The target is a Streptococcus type II toxin-antitoxin system RelE/ParE family toxin: MEKYRVIISPKLIEQIKSIRDYVANVKLSPETAERLVTAIFDEIESLELFPERGFDADEKIGVKIDKNGRSSRGIIIQNGKYIVIYTVNQEEHIVEVAFLFSSKTDYAKLFR

The starting binder is an antibody Fv, numbered sequentially along its heavy (H:) and light (L:) chains, with target residues left unprefixed: VH: QITLKESGPTLVKPTQTLTLTCTFSGFSLDDANVGASWIRQPPGKALEWLASIEFDDEKDYNPSLKSRLTVTKDTSKNQVVLTMTNMDPVDTATYYCARRKNNKIDYWGQGTLVTVSS VL: DIQMTQSPSSLSTSVGDRVTITCRASQDVENILAWYQQKPGKAPKLLIYDAKFLASGVASRFSGSGSGTDFTFTISSLQPEDVATYFCQQMWDGLITFGQGTKLEIK

Here is the predicted structure of the unmutated complex.
Amino acid sequence: MEKYRVIISPKLIEQIKSIRDYVANVKLSPETAERLVTAIFDEIESLELFPERGFDADEKIGVKIDKNGRSSRGIIIQNGKYIVIYTVNQEEHIVEVAFLFSSKTDYAKLFR
Amino acid sequence: QITLKESGPTLVKPTQTLTLTCTFSGFSLDDANVGASWIRQPPGKALEWLASIEFDDEKDYNPSLKSRLTVTKDTSKNQVVLTMTNMDPVDTATYYCARRKNNKIDYWGQGTLVTVSS
Amino acid sequence: DIQMTQSPSSLSTSVGDRVTITCRASQDVENILAWYQQKPGKAPKLLIYDAKFLASGVASRFSGSGSGTDFTFTISSLQPEDVATYFCQQMWDGLITFGQGTKLEIK
Repeated sequence: MEKYRVIISPKLIEQIKSIRDYVANVKLSPETAERLVTAIFDEIESLELFPERGFDADEKIGVKIDKNGRSSRGIIIQNGKYIVIYTVNQEEHIVEVAFLFSSKTDYAKLFR
Repeated sequence: QITLKESGPTLVKPTQTLTLTCTFSGFSLDDANVGASWIRQPPGKALEWLASIEFDDEKDYNPSLKSRLTVTKDTSKNQVVLTMTNMDPVDTATYYCARRKNNKIDYWGQGTLVTVSS
Repeated sequence: DIQMTQSPSSLSTSVGDRVTITCRASQDVENILAWYQQKPGKAPKLLIYDAKFLASGVASRFSGSGSGTDFTFTISSLQPEDVATYFCQQMWDGLITFGQGTKLEIK
């Protein structure tokens, strides 16, 4: 079974931190926010195995998402709440996770 | 063993508010990646989703019914509550609660028939 | 709001026949689509998830395929116990919509 190294971008970490702060301070509690952040990271880290399972994000959005021209893939996490966009380097066994968006936003316009 | 059980009134008069409770056993509503949904089915008709609530209290509602619906949870009781205002005879249906996990609905309650009539 | 359109609305066929039911989404739902079987007086039972994977304990005569907007559910050889109504369901964005159902009967 091939195991990939999952690399999470600093921008994505900031997005997760923003979600954590909202849940901890506005919505519920620090305890619930910590469980949510742990769950999000666990779902992202699951890409270390079988990262090709994700859908074709470039096709879904209609443009090449990665500015270096690599093919982008996506998965849905948290029961449809977030889309996670990443690239796979099969030769080096690396998954680079670039974005986390709310499924309910027009995130595609950020790339047009 | 995972079970879900709907409870509440089986007969409601028009204009009244319906309150249904779903009690969960075999897992906790605090479990990460777990949510609950309310779904109804009028006799002989299609399933219609009403509302969902996630472990982090994120809520979603059917847009056509949103003004009439409220979903809440009480994690200490392992319960989810649906409130639906201004009931009408067309709202007569079997009401189900169901578990959401991993982008699917994997467990359903047995349902409770709610009749709305004078 | 994602609409699910199911076809046919009813179907009558013989034991041993191949049954095909289709489902079309008004928007791209990728593979976040499920198929359910519902017998009279019972809650729905999950048969297929993520468009093509069999739920635990489900007979291998059931299968699903498709992605995006067009999905197909198949029973390879109809059995008497398969008389039921079948529904597709999506939850791509966390909101849930169901197909209107296909009532399957044996001639």

All structures and binding effects here are computed predictions, not experimental findings.

## Design 1: L:E30I

Does L:E30I hold the target more firmly than the starting design? No, about as firmly, by prediction. In CDR-L1, L:Glu30 rests against the target's Phe55 and Lys60 and forms a salt bridge with the lysine. Isoleucine touches both but gives up the bridge, and L:Trp92 loses Phe55. The starting design stays.

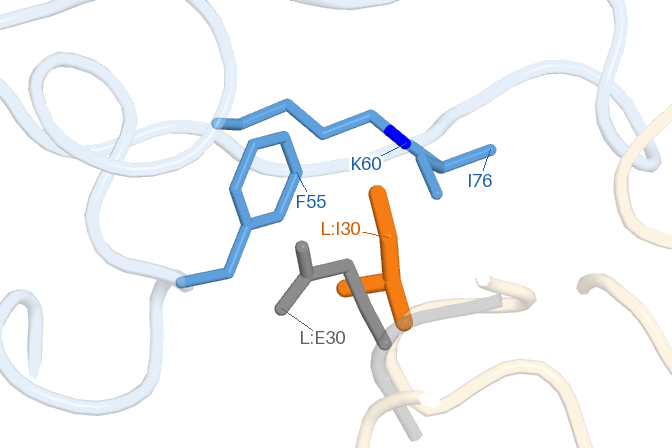
L:E30I, with the old side chain gray, the new one orange, and target residues Phe55, Lys60 and Ile76 blue. These views use one predicted model apiece and draw its polar contacts as dashes; the text counts only contacts that most of the models share.

## Design 2: H:D60Y

Is binding tighter, looser or the same with H:D60Y? Far looser, in the model. This CDR-H2 aspartate pairs with Lys104, whereas tyrosine lies against Asn79. The binder shifts, gaining contacts with Ala39 but losing others with Lys27, Leu28 and Leu36. The lost charge and added bulk may both contribute, and the edit is dropped.

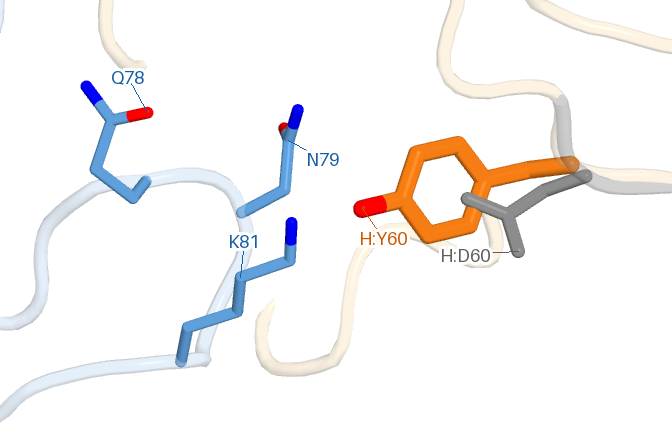
H:D60Y near Gln78, Asn79 and Lys81, with the old binder overlaid on the new pose.

## Design 3: L:D28T

Does L:D28T help or hurt? Neither, as predicted. L:Asp28 in CDR-L1 holds Lys60 through a salt bridge and a backbone hydrogen bond, while threonine makes no lasting contact. Those bonds may be dispensable, or offset by a new bridge from H:Glu58 to Lys104. The aspartate stays.

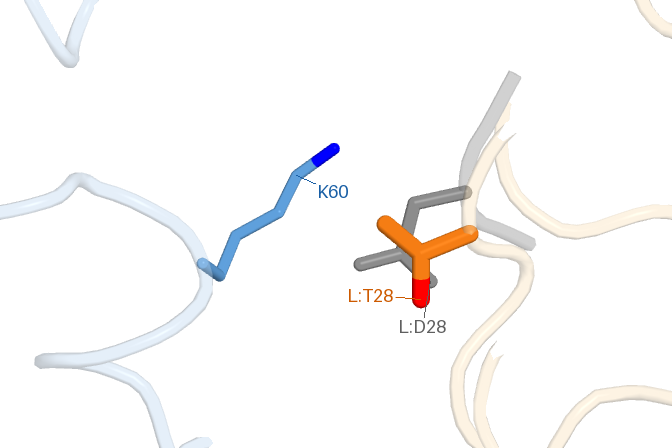
L:D28T beside Lys60.

## Design 4: H:R100L

How would H:R100L change the interaction? It is predicted to strengthen it. In CDR-H3, arginine lies against Asn79 and hydrogen-bonds to its backbone. Leucine keeps only the packing, which suggests that a nonpolar side chain suits this spot better than a charged one.

Elsewhere, L:Glu30 gains Ile76 and Tyr107 and L:Trp92 gains Ile83, though losses include the bridge from H:Asp60 to Lys104. This becomes the best design so far.

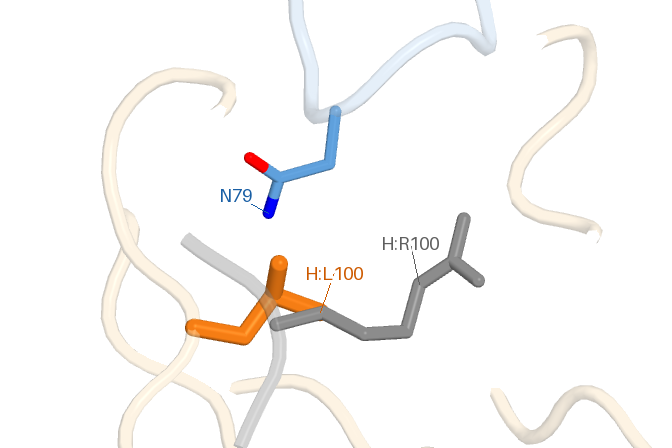
H:R100L beside Asn79.

## Design 5: H:N33I

True or false: adding H:N33I favors binding. False; it is expected to disfavor it. H:Asn33 in CDR-H1 touches Glu43 and hydrogen-bonds to Gln78. Isoleucine settles against Arg35 and Leu36 instead, and Arg35 switches partners from H:Asp30 to H:Asp31. Losing a polar anchor may be what rearranges these contacts. The edit is discarded.

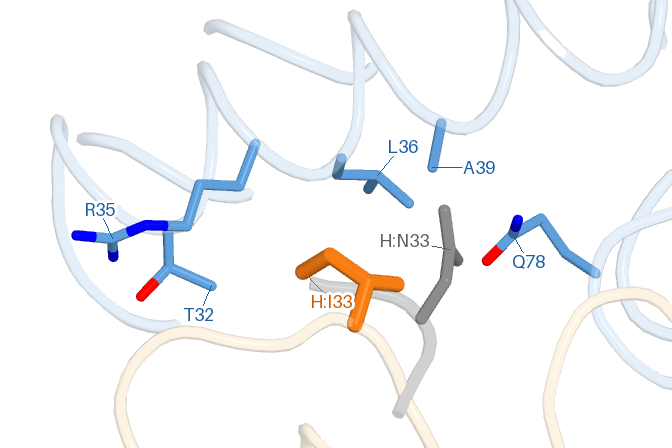
H:N33I near Arg35, Leu36 and Gln78, with the old binder overlaid on the new pose.

## Design 6: L:D28Y

Does L:D28Y grip the target more firmly than the best design so far? No, less firmly, the model says. Tyrosine trades the Lys60 salt bridge for packing against Glu59 and Lys60, and light-chain hydrogen bonds to Tyr107 and Asn79 disappear. Since threonine also loses the bridge at no clear cost, the ring's bulk is the likelier problem. L:Asp28 remains.

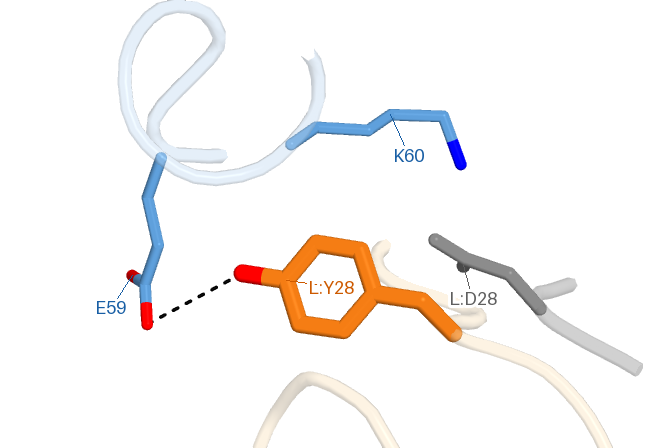
L:D28Y with Glu59 and Lys60.

## Design 7: L:I32A

What is the verdict on L:I32A: tighter, looser or the same? Looser, by prediction. L:Ile32 in CDR-L1 sits against Ile76 on a target strand, which alanine hardly reaches. No other contact changes, so lost hydrophobic packing is the probable cause. The isoleucine stays.

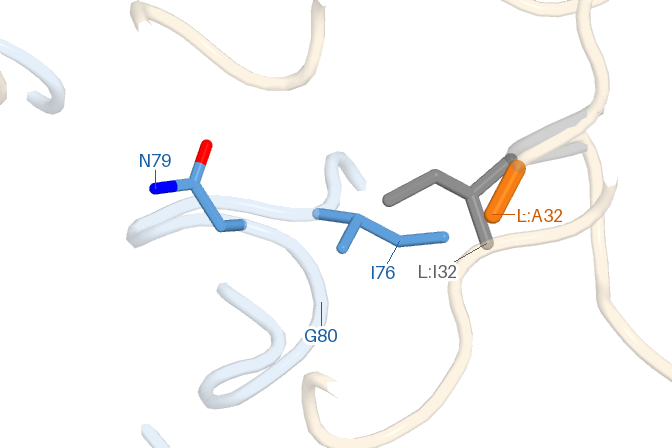
L:I32A with Ile76, Asn79 and Gly80.

## Design 8: L:V29I

Does L:V29I help or hurt? It hurts predicted binding. This CDR-L1 valine only grazes Ile76, and isoleucine has no consistent target contact. Neighboring L:Glu30 loses its hydrogen bond to Tyr107, while H:Asn103 gains one to Gly80. These changes do not clearly explain the result, and the edit is dropped.

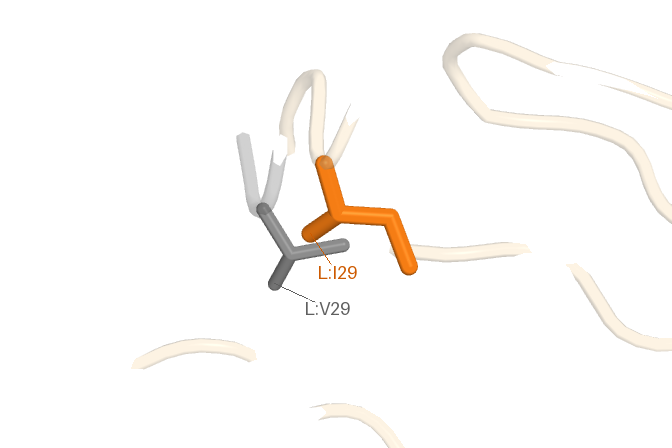
L:V29I, with no target residue near enough to draw.

## Design 9: L:F53V

How would L:F53V affect the interaction? The model suggests little change. The CDR-L2 phenylalanine leans on the target's Arg53, and valine touches both Arg53 and Phe50, so the ring seems unnecessary. L:Lys52 also gains Arg53 but comes near the similarly charged Arg73. The edit is not kept.

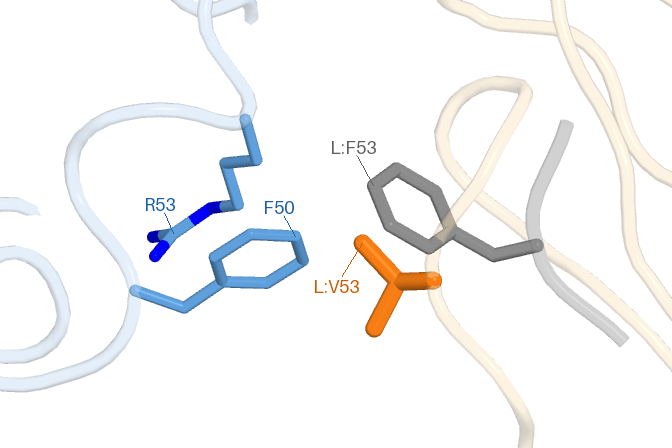
L:F53V with the target's Phe50 and Arg53.

## Design 10: H:D30Q

True or false: H:D30Q favors binding. False; computed binding is about the same. Glutamine at this CDR-H1 position loses the salt bridge to Arg35 but preserves the backbone hydrogen bond to it. The charge appears to add little, and H:Asp30 stays.

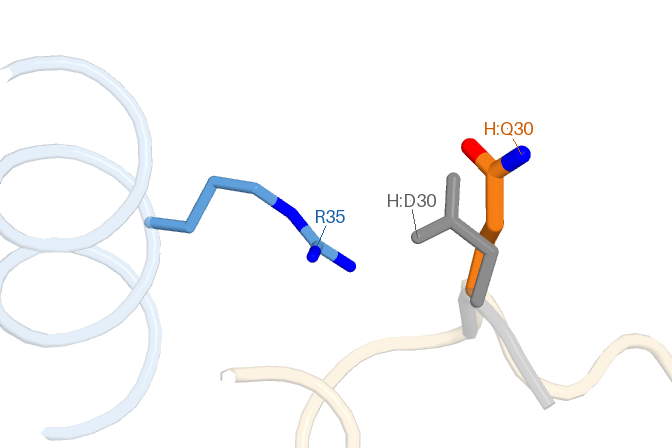
H:D30Q beside Arg35.

## Design 11: H:A32L

Up, down or flat: where does H:A32L take binding? Up, in the prediction. Alanine here in CDR-H1 has no lasting contact, whereas leucine reaches Arg35, Thr38 and Ala39 along one face of a target helix. It probably helps by covering more surface without sacrificing other contacts. It joins H:R100L in the best design so far.

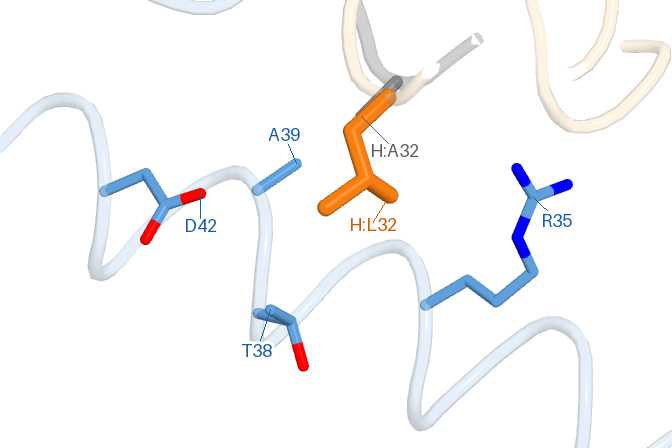
H:A32L with Arg35, Thr38, Ala39 and Asp42.

## Design 12: H:E58D

Is the target held more firmly with H:E58D? No, the modelled hold is much the same. H:Glu58 in CDR-H2 bridges to Lys27 and Lys81, and the shorter aspartate keeps only Lys81. Reaching both lysines seems optional. The glutamate remains.

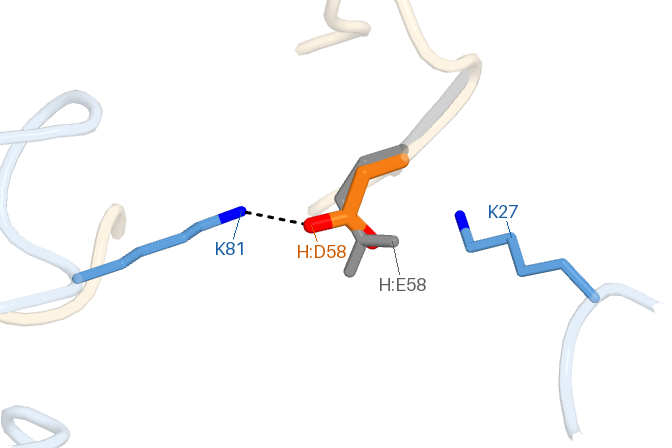
H:E58D with Lys27 and Lys81.

## Design 13: H:D30E

Tighter, looser or the same with H:D30E? About the same, as computed. Despite keeping the charge, glutamate loses the Arg35 salt bridge and retains just the backbone hydrogen bond, as glutamine does. H:Asn102 also loses its bond to Asn79, at no evident cost. The edit is set aside.

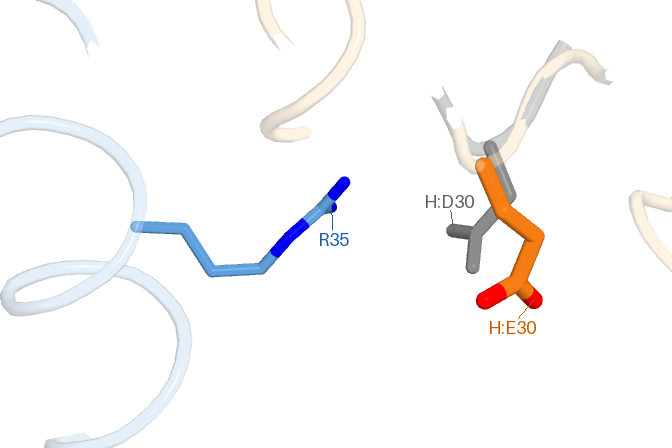
H:D30E beside Arg35.

## Design 14: H:L100D

Does H:L100D help or hurt? It is predicted to hurt. Aspartate replaces leucine's packing against Asn79 with a hydrogen bond, while H:Asn102 and L:Glu30 lose their bonds to Asn79 and Tyr107, respectively. Leucine has now outdone side chains of either charge, perhaps because a hydrogen bond cannot repay the cost of pulling a charge away from water. H:Leu100 stays.

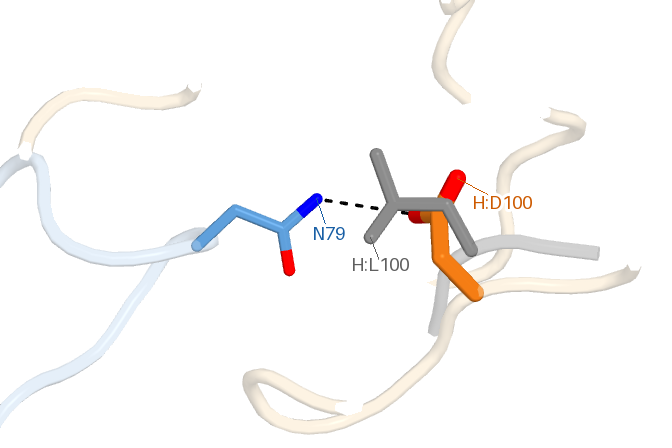
H:L100D beside Asn79.

## Design 15: L:I32Y

What would L:I32Y do to the interaction? It is expected to weaken it. Tyrosine keeps the Ile76 contact, hydrogen-bonds to that residue's backbone, and adds Phe55 and Ile75. But L:Glu30 loses Ile76 and Tyr107, and L:Asp28 no longer rests against Lys60. The ring may win its contacts by crowding its neighbors. The edit is dropped.

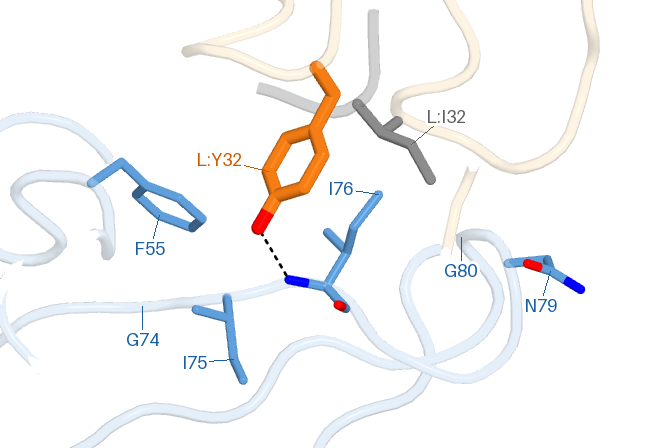
L:I32Y among target residues including Phe55, Ile75 and Ile76.

## Design 16: H:N33H

True or false: H:N33H favors binding. False; predicted binding is essentially unaffected. Histidine exchanges the hydrogen bond to Gln78 for one to Asp42 and lies against Ala39 and Glu43. Unlike isoleucine, it still offers a polar anchor, which may be why it is tolerated. H:Asn33 remains.

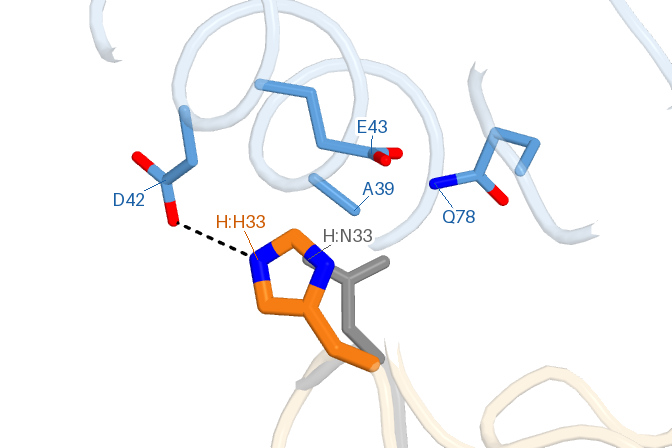
H:N33H with Ala39, Asp42, Glu43 and Gln78.

## Design 17: L:E30I

Up, down or flat: how does L:E30I affect binding with H:R100L and H:A32L in place? Up, the model predicts. Isoleucine keeps glutamate's contacts with Phe55, Lys60 and Ile76, giving up the Lys60 salt bridge and the Tyr107 hydrogen bond. The edit is kept.

In the starting design, where this edit is neutral, the position does not pack against Ile76. That contact arrives with H:R100L, and the more hydrophobic setting may now favor isoleucine.

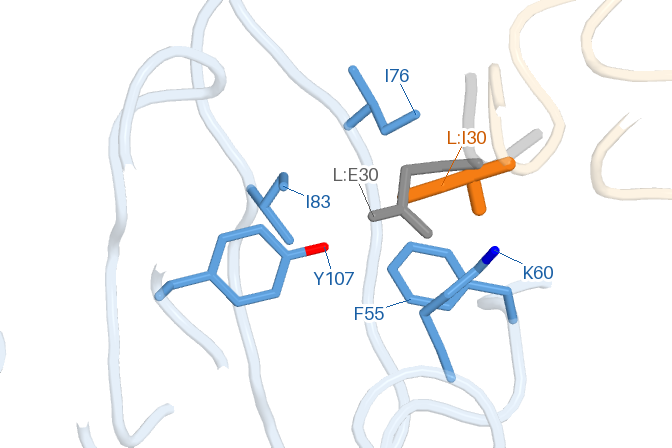
L:E30I with Phe55, Lys60, Ile76, Ile83 and Tyr107.

## What this target wants

The best design overall combines H:A32L/H:R100L/L:E30I and is predicted to bind far better than the start: VH: QITLKESGPTLVKPTQTLTLTCTFSGFSLDDLNVGASWIRQPPGKALEWLASIEFDDEKDYNPSLKSRLTVTKDTSKNQVVLTMTNMDPVDTATYYCARLKNNKIDYWGQGTLVTVSS VL: DIQMTQSPSSLSTSVGDRVTITCRASQDVINILAWYQQKPGKAPKLLIYDAKFLASGVASRFSGSGSGTDFTFTISSLQPEDVATYFCQQMWDGLITFGQGTKLEIK

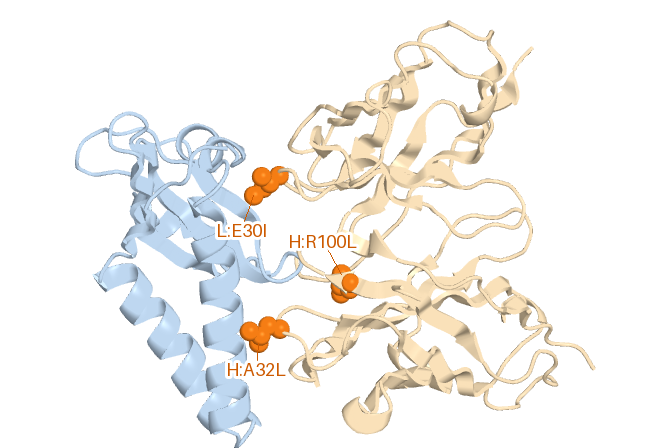
The final complex, with the target pale blue, the binder pale orange and the edited side chains as orange spheres.

The predictions favor medium-sized aliphatic side chains on three patches: H:Leu32 on the helix around Arg35, H:Leu100 against Asn79, and L:Ile30 and L:Ile32 around Ile76. At H:33 they favor a side chain that can hydrogen-bond, such as asparagine or histidine. H:Phe55, H:Asn103 and L:Trp92 also support the modelled interface, though no edit tests them.

Several salt bridges look individually expendable, including those at H:30 and L:28, but H:Asp60 is strongly preferred over tyrosine. The predictions also argue against a charge at H:100, isoleucine at H:33 or L:29, and tyrosine at L:28. At L:32, both alanine and tyrosine fall short of isoleucine, so the side chain seems to need enough reach to meet Ile76 without crowding its neighbors.